Substitutions in a minibinder against a CoA-binding protein

The target is a CoA-binding protein from the Terrabacteria group, possibly a single domain of it.

Target sequence: MSVPEELPRSLRLLRDARRIAVVAHSPRLDRPWHAIASYLDDAGYEVSLVNPALDEALGRRCYDRVQELPHAVDLVDVFRLPWETPSVAEEAVAAGAGALWLQLGIVSRRAEAIARAGGLEVVMDRCTMVDHRRLVALGERAPRAP

Starting binder, 73 residues: SDEEDDKEMERLFNLFLEKELKANGVTPSPEKLAKMRAKGKEIMSHFSVLSEEELKAFAKHFYENHALKILNE

Co-folded model of the target and the binder:
């Protein structure tokens, strides 16, 4: 199937990404950060976890900061309070990430300004899982593994 | 309990949202207010348990970035 000439930015970023860092602060595994990290992992992304509240989740280490990850990531997927996201944007820039993605309901013009100044693409107020399901529906990405 | 914490966060958010609406001279329809409350609950599920001060700050942020959009639908 051919790619639409103007696929929305959020869908292009998810189509092209390989490594995703999920950034959260909650230790609760019944929260969207955990379910969405699991979803992206099952979909075939290399998912790393940044969560200072935990040592481990999904059978892997949780890091304290984005720049502590052992590899640069294509997309930083953020589940933090809006006023915490500027510092996450700084971390993402320092780590050489490709994009900053603020999850559904999270908006910060300050974080956007920081990330863009560092050369990152920015998405705000969208859900990576919902958008990945749209890619699957368009035939742009393999369905997540069962 | 986690359920009790979530309900208290929801109660305080709704209180502070209504204070924010009043402070800005806004009286949404019952339908739009219900939509704002549901949206705020959904967004708060991304976060750990928030303090009262954090919930005040979040309600202000929510008004500026989400409630105004709902009012204009």
């Amino acid at each position: 199937m051919s790619v639409p000439e103007e696929l929305p930015r959020s869908l292009r970023l998810l189509r092209d990404a390989r490594r995703i860092a999920v950034v959260a602060h909650s230790p609760r595994l019944d929260r969207p950060w955990h379910a969405i990290a699991s979803y992206l992992d099952d979909a075939g992304y290399e998912v790393s976890l940044v969560n200072p509240a935990l040592d481990e989740a999904l059978g892997r280490r949780c890091y304290d900061r984005v720049q502590e990850l052992p590899h640069a990531v294509d997309l930083v997927d953020v589940f933090r309070l809006p006023w915490e996201t500027p510092s996450v944007a700084e971390e993402a820039v320092a780590a050489g990430a490709g994009a900053l993605w603020l999850q559904l309901g999270i908006v910060s013009r300050r974080a956007e300004a920081i990330a863009r100044a560092g050369g990152l693409e920015v998405v705000m107020d969208r859900c990576t899982m919902v958008d990945h399901r749209r890619l699957v529906a368009l035939g742009e990405r393999a369905p997540r593994a069962p | 309990s986690d359920e009790e914490d979530d309900k208290e966060m929801e109660r305080l958010f709704n209180l502070f949202l209504e204070k924010e609406l009043k402070a800005n001279g806004v009286t949404p329809s019952p339908e739009k207010l219900a939509k704002m409350r549901a949206k705020g609950k959904e967004i708060m599920s991304h976060f750990s348990v928030l303090s009262e001060e954090e919930l005040k700050a979040f309600a202000k942020h929510f008004y500026e970035n989400h409630a105004l959009k709902i009012l204009n639908e």

The site is mostly loops. It includes the target's basic R28 and R31 beside P32, a largely hydrophobic stretch from F79 to W83, the segment from Q103 to V107, and the acidic D125. The binder faces it with three helices and the loop between helices 2 and 3. All structures and binding changes here are computed, not measured. Each variant is built on the current lead, initially the starting binder, and its substitutions are kept only if it improves on that lead.

D6→P, in binder helix 1, is predicted to weaken affinity for the target. The aspartate forms salt bridges with target R28 and R31, while proline makes no lasting contact. Binder D2 also loses target R28, and binder H46 loses target I106. The missing charge is a likely cause, and proline may also disturb the helix.

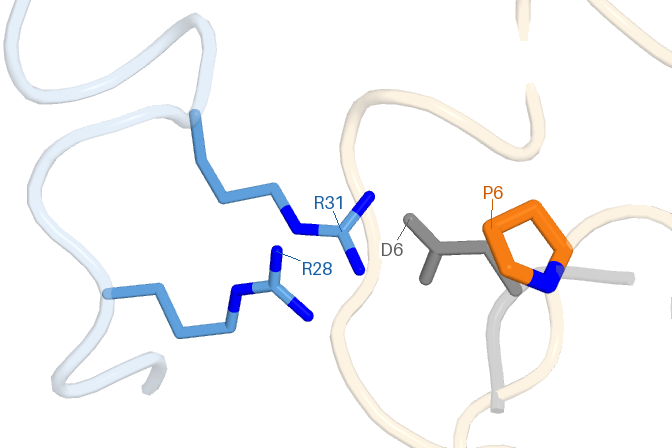
D6→P beside target R28 and R31, with the old side chain gray, the new one orange and target residues blue. The close-ups each come from a single predicted structure, whose polar contacts are dashed; the text counts only contacts that most of the models share.

Per the model, F47→E in the binder's loop lowers affinity sharply. Phenylalanine lies against target R80, L81 and I106, with a backbone hydrogen bond to R31. With glutamate, the binder cannot be placed reliably at all. A charge is probably costly in this greasy spot, even with an arginine nearby.

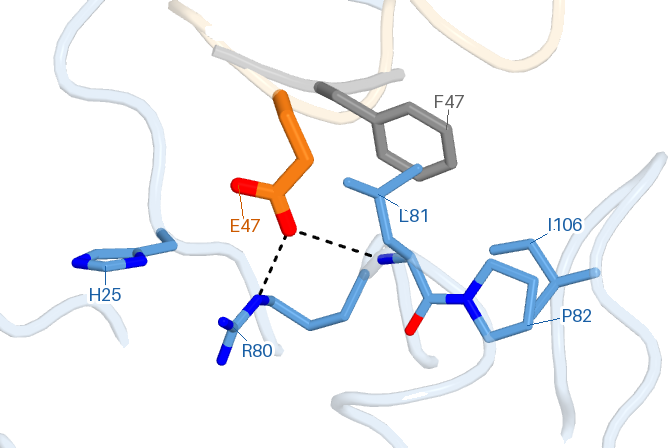
F47→E among target H25, R80, L81, P82 and I106.

After F47→W/H66→N, the binder is expected to hold the target about as tightly as the current lead does. Tryptophan keeps the phenylalanine's contacts, reaches target P82 and hydrogen bonds to the backbone of F79 and R80. In helix 3, asparagine gives up the histidine's hydrogen bond to target G105 and only grazes that residue. A gain and a loss may cancel, but neither substitution is tested alone.

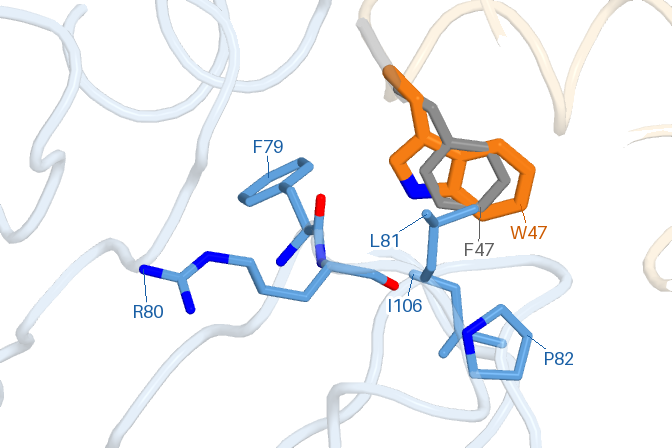
F47→W with target F79, R80, L81, P82 and I106.

F58→V/H66→M, both in helix 3, weakens predicted affinity. Valine still meets target W83, though with a smaller side chain. Methionine rests on target G105 without the hydrogen bond, and binder K69 loses its salt bridge to target D125. The cost cannot be assigned to either substitution.

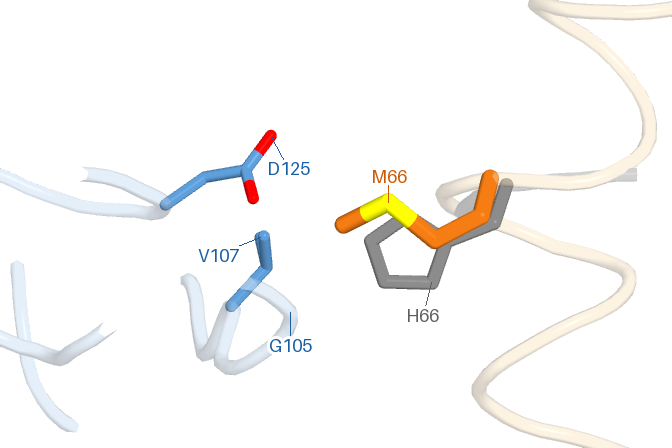
H66→M near target G105, V107 and D125.

According to the model, D6→V probably lowers affinity. Valine only brushes target R31, where aspartate pairs with R28 and R31, and binder H46 loses its hydrogen bond to target L104. Since valine and proline both fall short, the acidic group itself seems to matter.

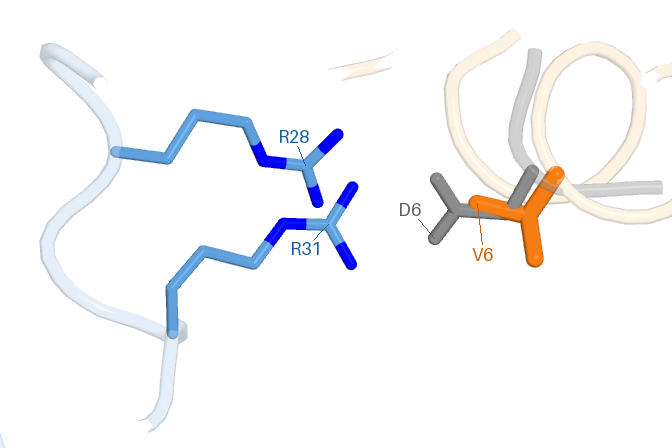
D6→V facing target R28 and R31.

With S48→Q/H61→I, the modelled binder holds on more loosely than the current lead. Glutamine in the loop keeps target S26 and adds H25. Isoleucine in helix 3 keeps target P82 and adds W83, but loses the histidine's packing against V107 and its hydrogen bond to that backbone. This lost bond is a plausible cause, though glutamine may contribute.

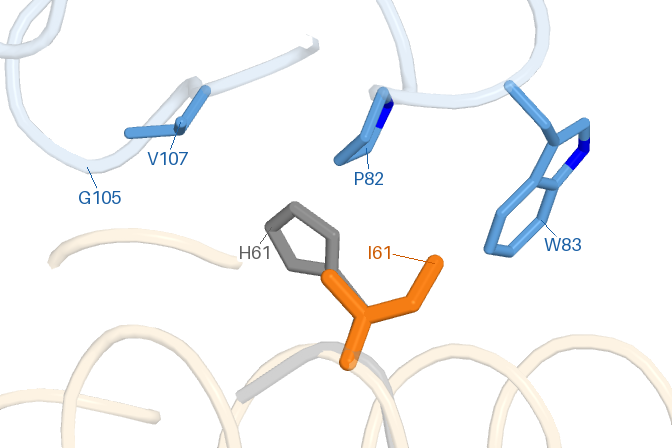
H61→I with target P82, W83, G105 and V107.

S45→K/A57→V leaves predicted affinity about as it is. Lysine in helix 2 stays against target P32 but lacks the serine's backbone hydrogen bond to R31. Valine in helix 3 touches target W83 as alanine does, and binder F47 picks up target P82. These shifts appear to be minor or to offset one another.

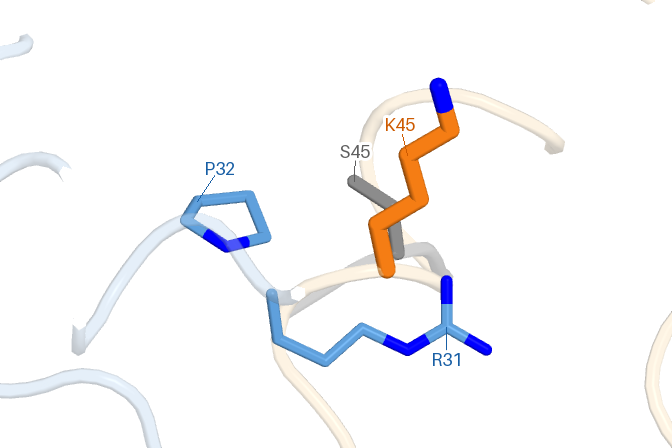
S45→K next to target R31 and P32.

The model indicates that A57→K boosts affinity. Both residues lie against target W83, so the contacts do not explain the gain. Lysine's long chain might cover more of the indole, or its charge might interact favorably with the ring. K57 is carried forward in the current lead.

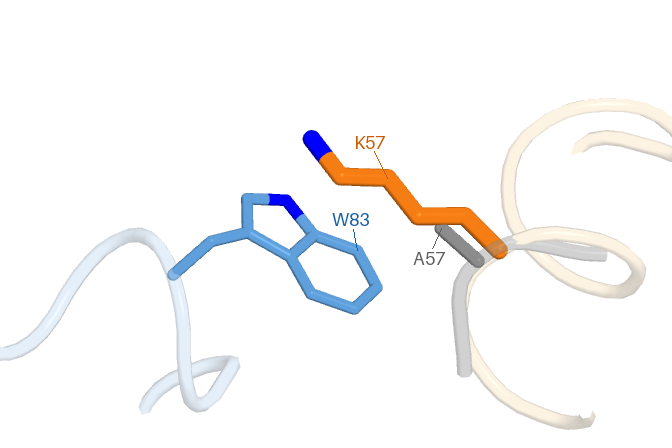
A57→K beside target W83.

After D2→Y/E42→Y, the binder is predicted to grip the target far more tightly than the current lead does. In helix 1, Y2 stays against target R28 without the aspartate's salt bridge. In helix 2, Y42 settles onto target P32 and L104, where glutamate only skims L104. Binder F47 loses touch with target I106. The gain may come from covering hydrophobic surface, from removing an acid that starts out near target D30, or from both. The tyrosines join the current lead together.

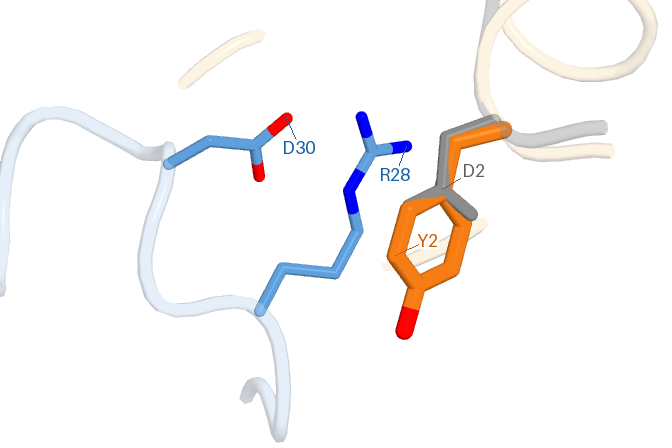
D2→Y near target R28 and D30.

K39→L/H46→L, both in helix 2, greatly weakens computed affinity. K39 has only a glancing contact with target D125, and L39 has no stable partner. L46 keeps the histidine's packing with target P32, F79 and I106, but its side chain cannot hydrogen bond to the L104 backbone. Binder H61 also loses its bond to target V107. Lost anchoring along this target loop is the likelier explanation, although the substitutions are not separated.

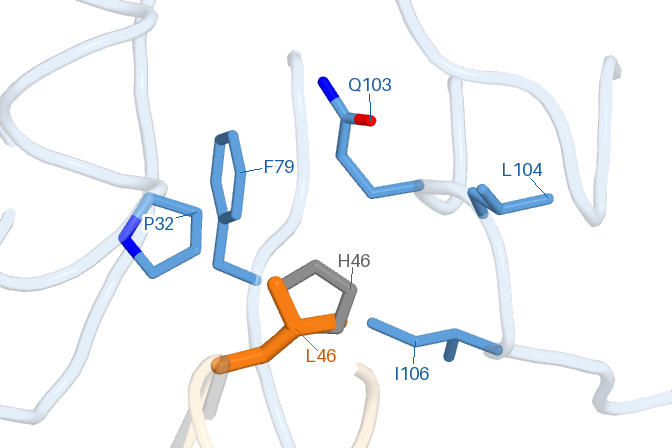
H46→L among target P32, F79, Q103, L104 and I106.

Per the model, F47→M lowers affinity by a wide margin. Methionine keeps target L81 and makes a backbone hydrogen bond to R31, but loses R80. Binder H46 and H61 also lose their bonds to the backbone of target L104 and V107. Hydrophobicity alone seems insufficient here, and a rigid aromatic ring may help seat the surrounding interface.

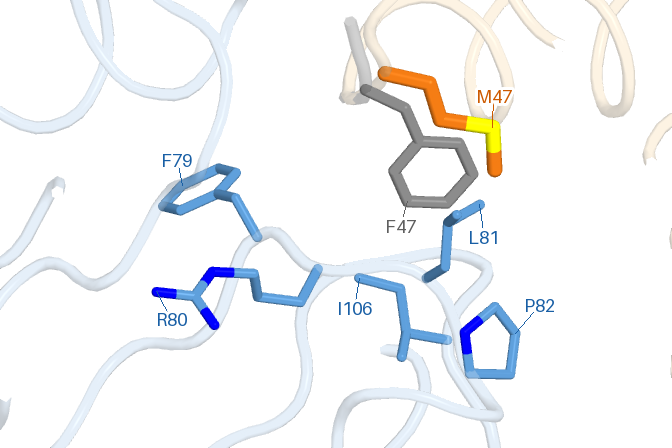
F47→M with target F79, R80, L81, P82 and I106.

After Y2→W, the predicted hold on the target is about the same as the current lead's. Either ring rests against target R28, and the larger one finds no new partner. Y2 stays.

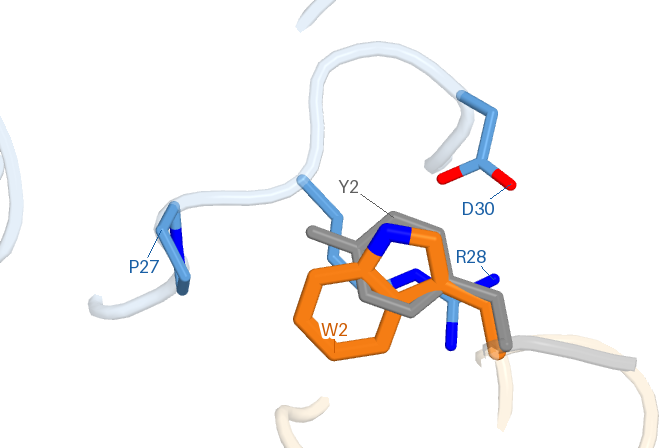
Y2→W beside target P27, R28 and D30.

H61→Y improves predicted affinity. Tyrosine keeps the contact with target P82 and the hydrogen bond to the V107 backbone, and it also bonds to the backbone of G105, while binder N65 loses target V107. The longer reach of its hydroxyl probably suits this loop's exposed peptide groups. Y61 becomes part of the current lead.

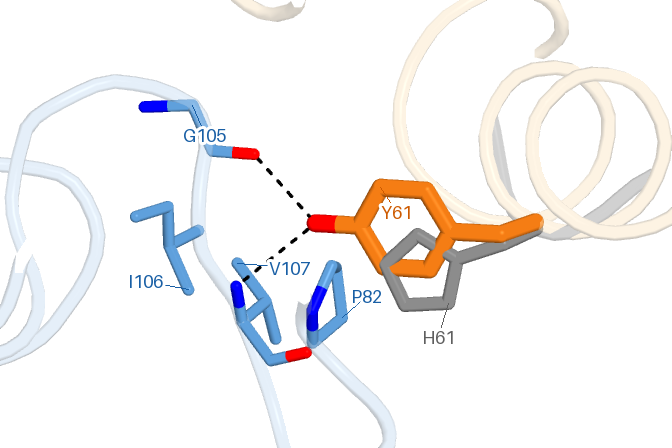
H61→Y with target P82, G105, I106 and V107.

In the model, K69→R in helix 3 does not appreciably alter affinity. Lysine now scarcely reaches target D125, whereas arginine forms a salt bridge with it. Arginine also comes close to target R109, and that repulsion may offset the attraction.

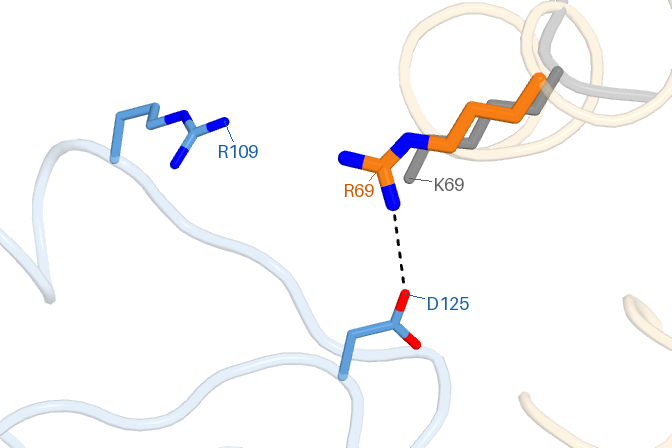
K69→R near target R109 and D125.

With S48→T, the binder is expected to hold on about as well as the current lead. Serine sits against target S26, while threonine makes only faint contact with S26 and P27. Close packing at this loop position appears to contribute little.

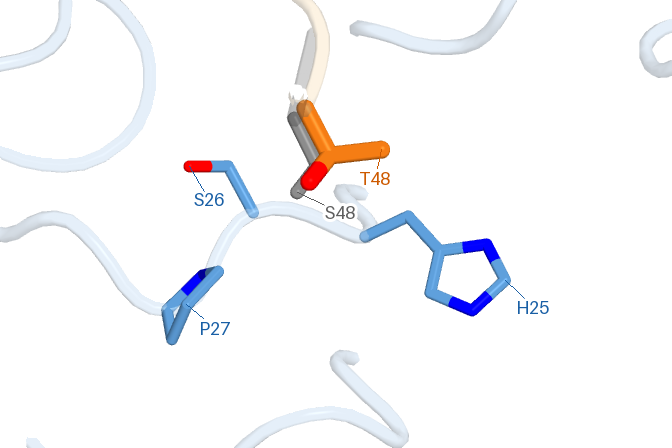
S48→T next to target H25, S26 and P27.

Y61→D is predicted to weaken affinity. Aspartate still touches target P82 but loses the hydrogen bonds to the G105 and V107 backbone, probably because it is too short. Binder N65 regains target V107, evidently without making up the difference.

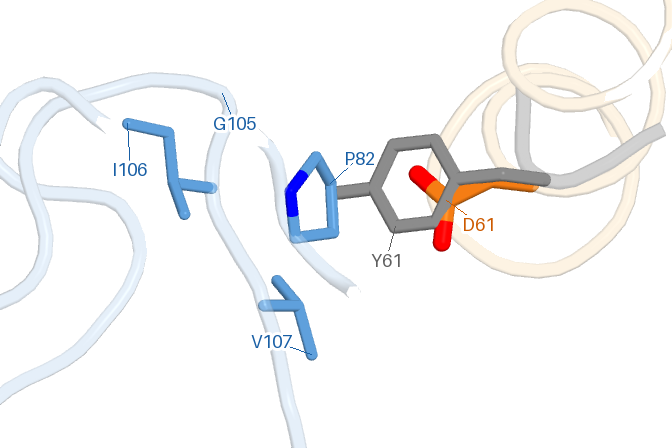
Y61→D with target P82, G105, I106 and V107.

Per the model, H66→F probably makes little difference to affinity. Phenylalanine loses the hydrogen bond to target G105 but lies against G105 and D125, and binder Y61 and N65 gain contact with target V107. Added packing may stand in for the bond. H66 stays.

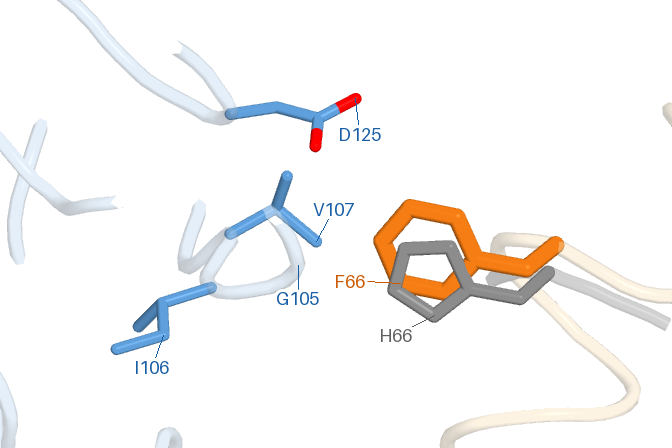
H66→F near target G105, I106, V107 and D125.

The best design carries D2→Y/E42→Y/A57→K/H61→Y. It is predicted to bind far better than the starting binder, and its interface is modelled with confidence.

Final sequence: SYEEDDKEMERLFNLFLEKELKANGVTPSPEKLAKMRAKGKYIMSHFSVLSEEELKKFAKYFYENHALKILNE

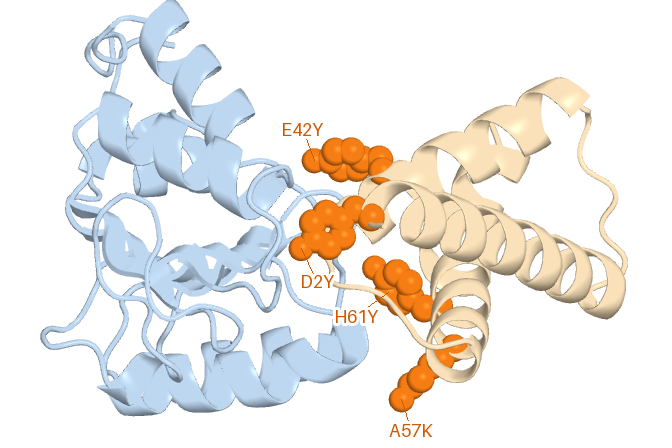
The whole final complex, with the target pale blue, the binder pale orange and side chains that differ from the start as orange spheres.

The predictions favor an aromatic ring at binder position 47, against target F79 to L81 and I106, supported by side chains that both pack and hydrogen bond to the target backbone from L104 to V107. Histidine fills that role at binder position 46, and tyrosine does so best of the residues tried at 61. They also favor an acid at binder position 6 for target R28 and R31, lysine at 57 alongside F58 over target W83, and tyrosines at 2 and 42, tested as a pair, against target R28 and L104. Binder positions 48, 66 and 69 tolerate some change without predicted gain. The substitutions to avoid are those that remove the acid at 6, replace the ring at 47 with a charged or flexible chain, or give up the hydrogen bonds to the target backbone from 61 and probably from 46.